# Side-chain replacements in a nanobody against an ArsR family regulator

The target is an ArsR family transcriptional regulator from Gammaproteobacteria. The site of interest spans a helix carrying a mix of polar and hydrophobic side chains, a helix end that runs into a proline-containing loop, and a helix near the C-terminus.

Target sequence: MVATTHSLTDETNSVNREAVIQLLKAMANEHRLSILCSLRDGEVAVSELSRTLPLSQSALSQHLAWLRGQKLVTTRRQAQCIYYRLCDDKVSRIIQLLNQLYCEPEHGDASA

The binder is a nanobody with this starting sequence: EVQLVESGGGLVQAGGSLRLSCVASGIIVSRYYMAWYRQPPGNERDWVATISRSSTSYADSVKGRFTVSRDNAKNTLYLQMNSLEPEDTATYYCWDNFYNIWGQGTLVTVSS

Predicted complex (target, then binder):
Amino acid sequence: MVATTHSLTDETNSVNREAVIQLLKAMANEHRLSILCSLRDGEVAVSELSRTLPLSQSALSQHLAWLRGQKLVTTRRQAQCIYYRLCDDKVSRIIQLLNQLYCEPEHGDASA
Amino acid sequence: EVQLVESGGGLVQAGGSLRLSCVASGIIVSRYYMAWYRQPPGNERDWVATISRSSTSYADSVKGRFTVSRDNAKNTLYLQMNSLEPEDTATYYCWDNFYNIWGQGTLVTVSS
């Protein structure tokens, strides 16, 4: 019997590659990256994002809709408030890695 | 490594002006989101102003009196504070959204 695992692995890899591409596209925008960074420590009310981020309400709304469509952020409604959060830790881990690669010198003195 | 160093604080009479500076030490390449926060004595840190590449936003309590600006050639963030009131007394902090780093703060005291 010839194994069919090969075709399932190919479909899984294709879906994973597309998800990676969409994540990178989402992060390759100044405003979306800043929104994602604002969410790294937990959920934030949309009113607070609107208050503190220098974006028009329509621009913020469009970026948030795009991020929701890519399943990078999710919402929770409480009364008339909408709260945004990261769907998982992929974005925050990528931001952390980028900070390590571009902000900190490579340095082994403390460990060696 | 990236460091933020605030300066320009001091004692000033009510109605006076001060200009705070936040100078990056090392490599700081954020052209996106930086902010000023302040911590009044015995109180929580409050948001003051945010600057992005093209836009600014301000807390209601400082609108029309404070101006945030940036000098990209000197990698320096500024906060011009006019019409100072005793309620503006606080330690002022510079913050970078992407790197999630804070300066050590500069004290502003406004006497009546």

All structures here are modelled, and every verdict on binding is a prediction drawn from those models, not a measurement. Residues are numbered sequentially along each chain, without an antibody numbering scheme, and replacements are always in the binder.

In the starting model, the nanobody's CDR1 loop places Tyr33 against target Glu30, His31, Ser34, Leu53 and Pro54. CDR2 meets target Glu30, Thr52 and Pro54, while CDR3 reaches target Leu33, Arg40, Leu98, Asn99 and Cys103. This nanobody begins as the best design so far.

## Design 1: Asn100→Asp

Is the Asn100→Asp variant predicted to bind worse than the starting design?

Result: Yes, far worse. Binder Asn100 in CDR3 rests against target Arg40, but the variant yields no reliable bound structure. Aspartate might seem a natural partner for arginine, yet target Asp41 lies next door and may repel it. The starting design stays.

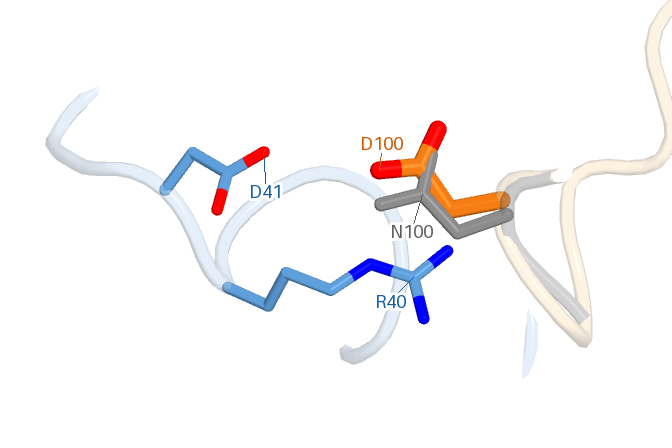
Asn100→Asp overlaid on the earlier pose near target Arg40 and Asp41, with the old side chain gray, the new one orange and target residues blue. Here and below, any dashes link polar atoms that lie close in one sampled model; the text follows the consensus of the predictions, so the two can differ.

## Design 2: Ser55→Tyr

Consider Ser55→Tyr. Does it raise, lower or preserve predicted binding?

Result: It lowers it sharply. Binder Ser55 in CDR2 sits against target Pro54, and with tyrosine the model cannot place the nanobody with confidence. Aromatic rings often stack well on proline, but this one may be too bulky for the spot. It is dropped.

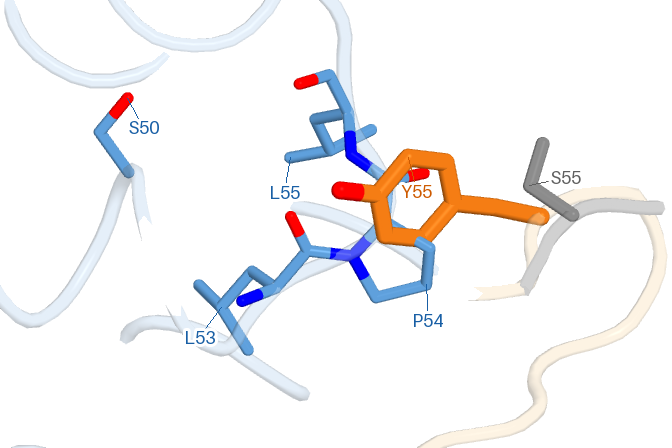
Ser55→Tyr overlaid on the earlier pose beside target Ser50, Leu53, Pro54 and Leu55.

## Design 3: Phe98→Val

Does Phe98→Val make this a better or a worse binder in the model?

Result: A much worse one. Binder Phe98 in CDR3 lies against target Leu33 and Leu98, while its backbone hydrogen-bonds to target Arg40 and Asn99. No dependable pose emerges with valine, which is also hydrophobic but probably too short to span both leucines. Phenylalanine stays.

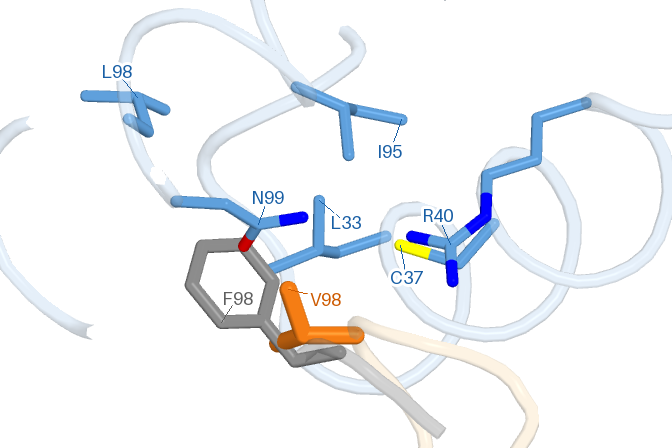
Phe98→Val with target Leu33, Cys37, Arg40, Ile95, Leu98 and Asn99.

## Design 4: Ser57→Arg

Does Ser57→Arg improve predicted recognition of the target?

Result: Yes, recognition improves. Binder Ser57 in CDR2 hydrogen-bonds to the backbone of target Thr52 and touches Pro54. Arginine instead bonds to the backbone of target Ser50, Leu53 and Leu55, and lies along Thr52, Leu53 and Pro54. Helix ends often expose backbone carbonyls, which would suit a long side chain tipped with hydrogen-bond donors. Elsewhere, binder Tyr99 gains a bond to the backbone of target Tyr102. This becomes the best design so far.

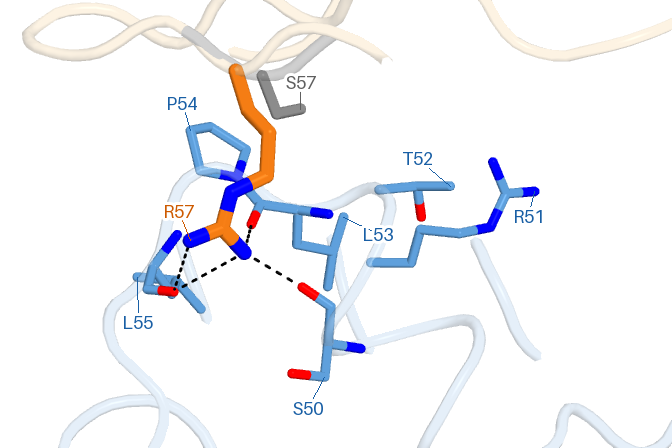
Ser57→Arg against the target stretch from Ser50 to Leu55.

## Design 5: Arg57→Asn and Asn100→Asp

Is the variant with Arg57→Asn and Asn100→Asp predicted to bind more strongly?

Result: No, it appears to bind far more weakly, and has no trustworthy pose. The pair removes the arginine that grips the target's loop and alters binder Asn100, which now hydrogen-bonds to target Asp41 as well as touching Arg40. Aspartate cannot normally donate such a bond. Asp100 already fares badly alone, so the cost of Asn57 is unknown. Neither is kept.

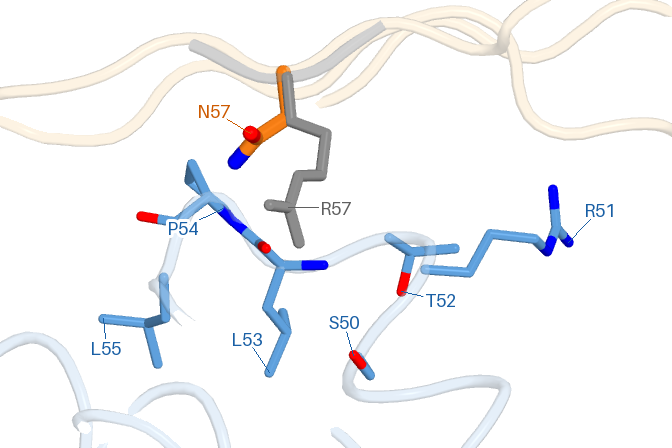
Arg57→Asn overlaid on the earlier pose along target Ser50 to Leu55.

## Design 6: Tyr32→Phe

Would the Tyr32→Phe variant be a stronger or a weaker candidate for binding?

Result: Neither; it is predicted to be about equivalent. Binder Tyr32 in CDR1 leans on target Glu30, whereas phenylalanine touches target Leu33. The hydroxyl seems dispensable, with one ring contact substituting for another. The best design so far keeps tyrosine.

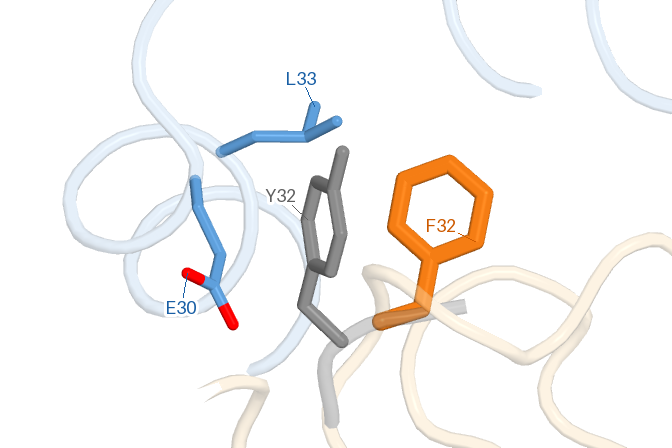
Tyr32→Phe near target Glu30 and Leu33.

## Design 7: Asn97→Gln

Is the Asn97→Gln variant predicted to bind worse than the best design so far?

Result: Yes, much worse. Binder Asn97 in CDR3 touches target Ser34 and hydrogen-bonds to its backbone and to Ser38, while its own backbone bonds to target Arg40. The glutamine variant finds no convincing bound arrangement. In this design, the extra methylene may disturb an amide that is already well placed. It is not carried forward.

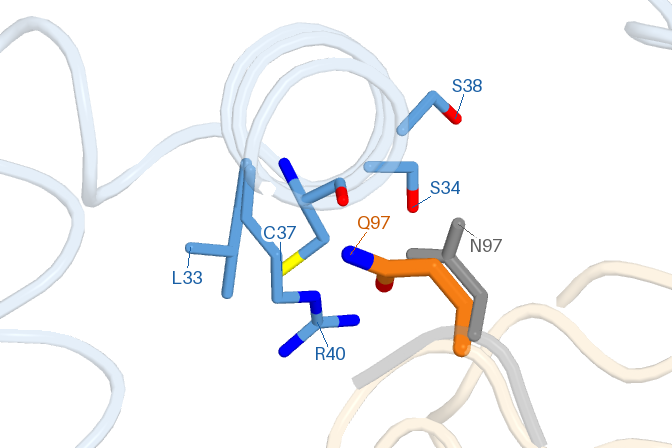
Asn97→Gln overlaid on the earlier pose near target Leu33, Ser34, Cys37, Ser38 and Arg40.

## Design 8: Tyr32→Lys

Consider Tyr32→Lys. Is it expected to raise, lower or preserve binding?

Result: It is expected to lower it greatly. Lysine could in principle pair with target Glu30, which binder Tyr32 touches, but the modelled complex becomes uncertain. Since phenylalanine is tolerated, the ring may matter more here than a complementary charge. Tyrosine remains.

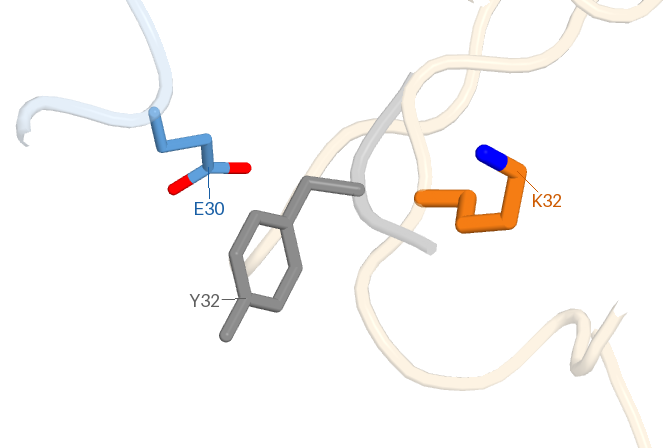
Tyr32→Lys overlaid on the earlier pose beside target Glu30.

## Design 9: Ser55→Asp and Tyr99→Phe

Do Ser55→Asp and Tyr99→Phe together give a better or a worse predicted binder?

Result: A better one. Binder Asp55 touches target Pro54, as serine does. In CDR3, binder Tyr99 contacts target Asn99 and Cys103 and hydrogen-bonds to the backbone of Tyr102. Phenylalanine keeps the former contacts and trades the bond for packing against Tyr102, which may suit a nonpolar ring. Binder Phe98 stops packing against target Asn99. Neither replacement can be credited alone, and both enter the best design so far, alongside Arg57.

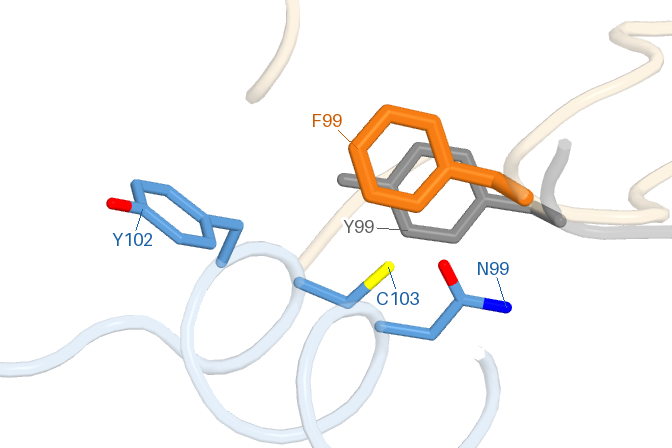
Tyr99→Phe with target Asn99, Tyr102 and Cys103.

## Design 10: Phe98→Tyr

Does Phe98→Tyr improve recognition of the target in the model?

Result: No, predicted recognition worsens greatly. Binder Phe98 now contacts target Leu33, Cys37 and Leu98. Tyrosine retains the first two and the backbone bond to target Arg40, but loses target Leu98. A polar hydroxyl is probably unwelcome among these hydrophobic side chains, so phenylalanine stays.

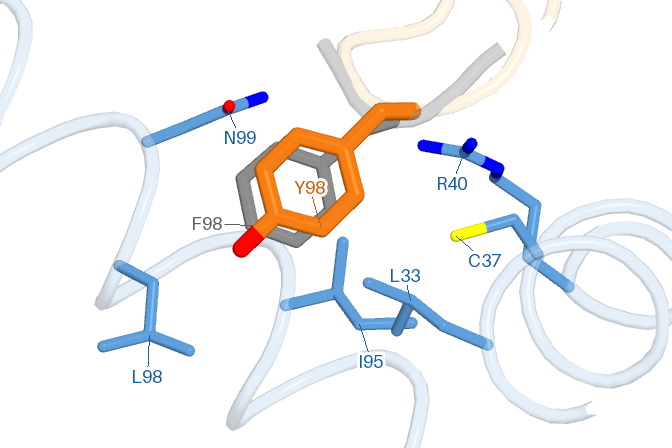
Phe98→Tyr among target Leu33, Cys37, Arg40, Ile95, Leu98 and Asn99.

## Design 11: Ser52→Gly and Arg57→Asn

Is the variant with Ser52→Gly and Arg57→Asn predicted to bind more strongly?

Result: No, it appears far weaker. Binder Ser52 in CDR2 only grazes target Glu30, His31 and Pro54, and glycine grazes just Pro54. Binder Asn57 bonds to the backbone of target Arg51 in place of all the arginine's loop contacts. Binder Tyr33 also loses its packing on target Glu30, and binder Arg53 its backbone bond there. Losing Arg57 is a plausible cause, though glycine could also loosen CDR2. Both are discarded.

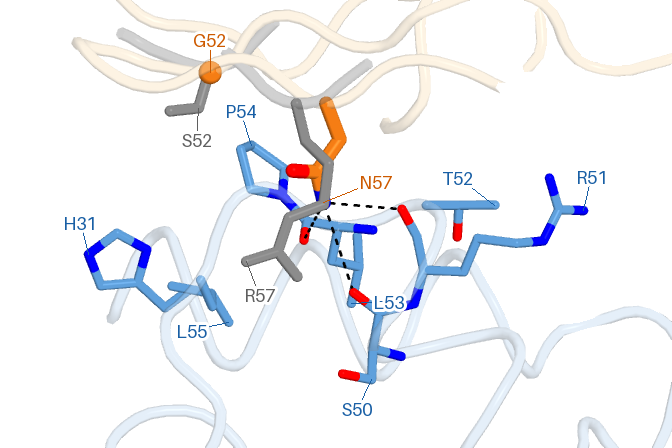
Arg57→Asn and Ser52→Gly with target His31 and the stretch from Ser50 to Leu55.

## Design 12: Phe98→Val

With Asp55, Arg57 and Phe99 in place, would Phe98→Val give a stronger or a weaker candidate?

Result: Weaker, the model suggests. Valine keeps target Leu33, Cys37 and the backbone bond to Arg40 but, like tyrosine, misses target Leu98. Binder Arg53 loses a salt bridge with target Glu30. New hydrogen bonds, from binder Asn97 to target Ser34 and from binder Phe99's backbone to target Asn99, apparently do not compensate. Phenylalanine is retained.

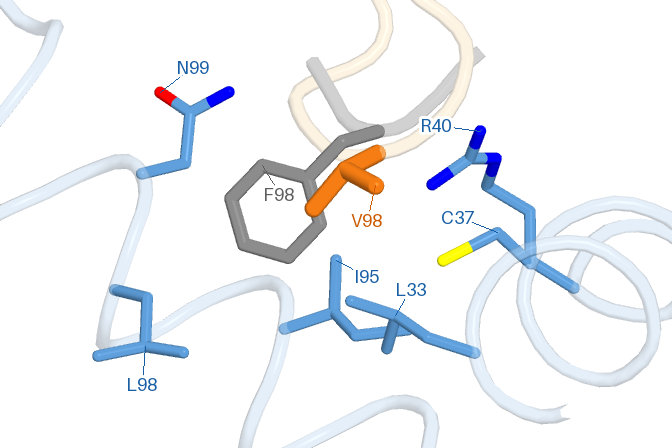
Phe98→Val beside target Leu33, Cys37, Arg40, Ile95, Leu98 and Asn99.

## Design 13: Thr50→Glu and Phe99→Tyr

Is the variant with Thr50→Glu and Phe99→Tyr predicted to bind worse than the best design so far?

Result: Yes, far worse, with no credible pose. Binder Thr50 in CDR2 bonds to the backbone of target Thr52 and touches Pro54, while binder Phe99 lies against target Asn99, Tyr102 and Cys103. Earlier designs accommodate Tyr99, so suspicion falls on the longer, charged glutamate, though it is not tested alone. Neither is kept.

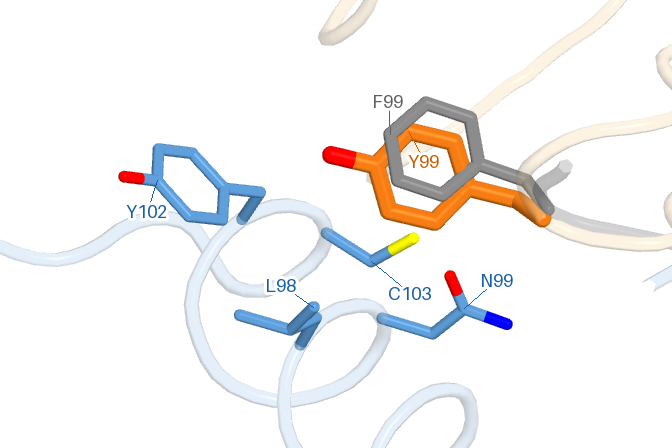
Phe99→Tyr overlaid on the earlier pose near target Leu98, Asn99, Tyr102 and Cys103.

## Design 14: Arg53→His and Phe98→Ser

Consider Arg53→His with Phe98→Ser. Do they raise, lower or preserve predicted binding?

Result: They lower it steeply, and the model settles on no reliable complex. Binder Arg53 in CDR2 holds target Glu30 through a backbone hydrogen bond and a salt bridge, and the shorter, mostly neutral histidine is unlikely to keep the latter. Serine removes the ring that meets target Leu33, Cys37 and Leu98. Either could be responsible, and both are dropped.

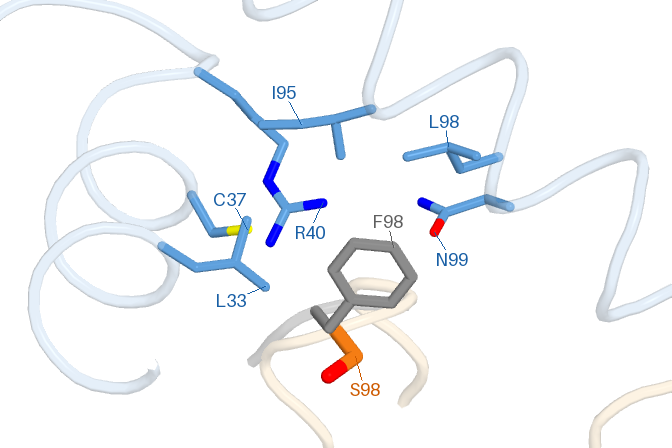
Phe98→Ser overlaid on the earlier pose among target Leu33, Cys37, Arg40, Ile95, Leu98 and Asn99.

## Design 15: Arg57→Trp and Asn97→Phe

Do Arg57→Trp and Asn97→Phe make a better or a worse binder in the model?

Result: A far worse one, whose placement is uncertain. Tryptophan is unlikely to reproduce arginine's bonds to the backbone of target Ser50, Leu53 and Leu55. Phenylalanine brings a bulky ring to where binder Asn97 touches target Ser34. Both sites may prefer flexible polar groups, but the effects cannot be separated. The best design so far is unchanged.

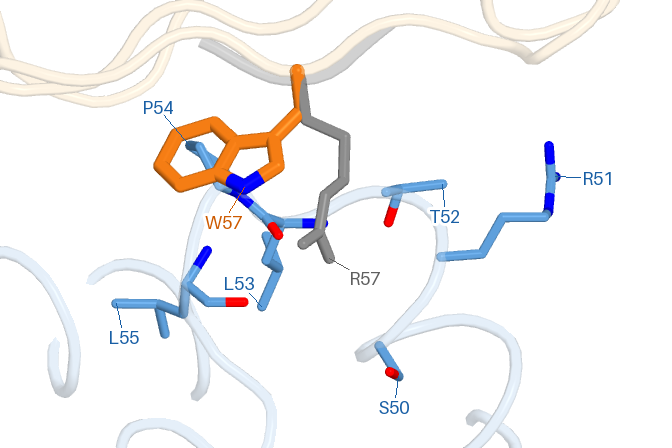
Arg57→Trp overlaid on the earlier pose along target Ser50 to Leu55.

## Design 16: Asp55→Tyr

Does Asp55→Tyr improve predicted recognition of the target?

Result: No, recognition worsens markedly. Tyrosine adds target Leu55 to aspartate's contact with Pro54, and binder Ser52 now packs against Pro54. However, binder Tyr33 loses its packing on target Glu30, binder Arg53 its backbone bond there, and binder Arg57 its packing on target Leu53. The ring seems to gain local contact by unsettling its neighbours, consistent with Design 2. Aspartate stays.

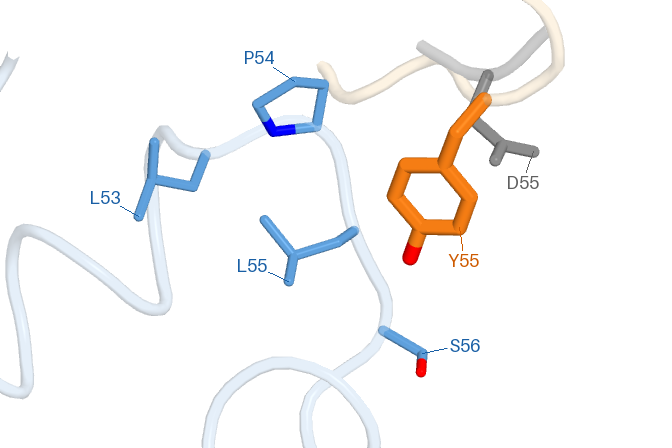
Asp55→Tyr with target Leu53, Pro54, Leu55 and Ser56.

## Design 17: Asn97→Gln

With Asp55 and Phe99 in place, is the Asn97→Gln variant predicted to bind more strongly?

Result: Yes, it appears to bind more strongly. Here binder Asn97 only touches target Ser34 and bonds through its backbone to Arg40. Glutamine keeps both, adds hydrogen bonds to target Ser38 and to the side chain and backbone of Ser34, and contacts Cys37. This seems to outweigh losing binder Arg53's salt bridge with target Glu30 and binder Phe98's contact with target Cys37.

The same replacement fares badly in Design 7, where asparagine already makes side-chain hydrogen bonds. The intervening replacements may shift CDR3 so that extra length helps. Gln97 is kept.

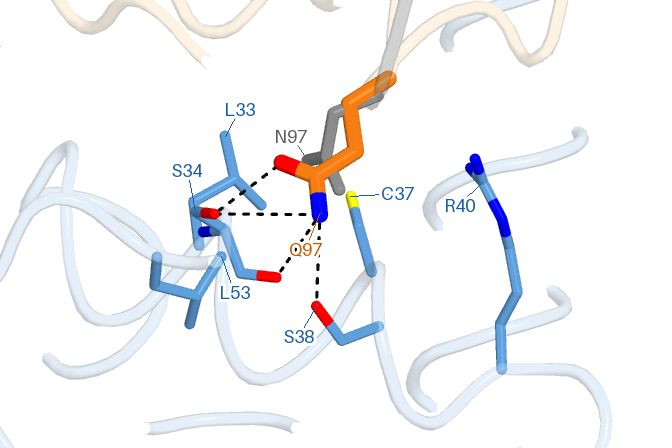
Asn97→Gln with target Leu33, Ser34, Cys37, Ser38, Arg40 and Leu53.

## The final design

Design 17 is the best overall, carrying Ser55→Asp, Ser57→Arg, Asn97→Gln and Tyr99→Phe. Its interface is modelled with confidence, and it is predicted to bind far better than the starting nanobody.

Final sequence: EVQLVESGGGLVQAGGSLRLSCVASGIIVSRYYMAWYRQPPGNERDWVATISRSDTRYADSVKGRFTVSRDNAKNTLYLQMNSLEPEDTATYYCWDQFFNIWGQGTLVTVSS

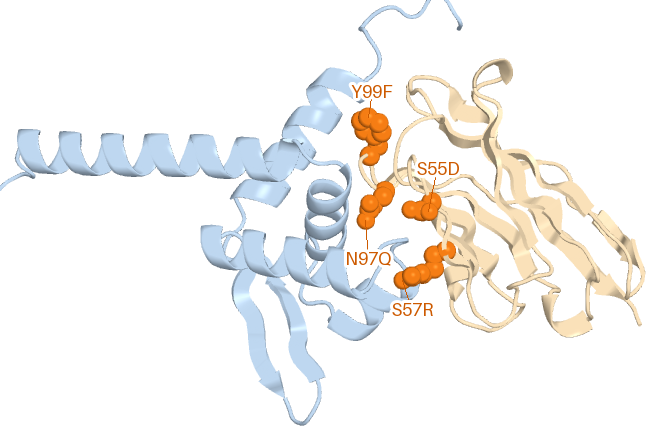
The final complex, with the target pale blue, the binder pale orange and side chains that differ from the start as orange spheres.

## What this target wants from a binder

The predictions favor arginine at binder position 57, bonding to the target backbone around Ser50 to Leu55, and phenylalanine at 98, against target Leu33, Ile95 and Leu98. At 97 they favor an amide that reaches target Ser34 and Ser38: glutamine when Asp55 and Phe99 are present, asparagine otherwise. Those two replacements help as a pair, placing a small side chain by target Pro54 and a nonpolar ring by target Cys103.

Binder Tyr33, Trp47, Thr50 and Arg53 supply further contacts throughout, though none is varied alone. Position 32 accepts tyrosine or phenylalanine, and position 100 does better with asparagine than aspartate.

The predictions disfavor valine or tyrosine at 98, tyrosine at 55, lysine at 32 and charges chosen merely because an opposite charge is nearby. Every design that gives up Arg57 also fares poorly, although each carries a second replacement.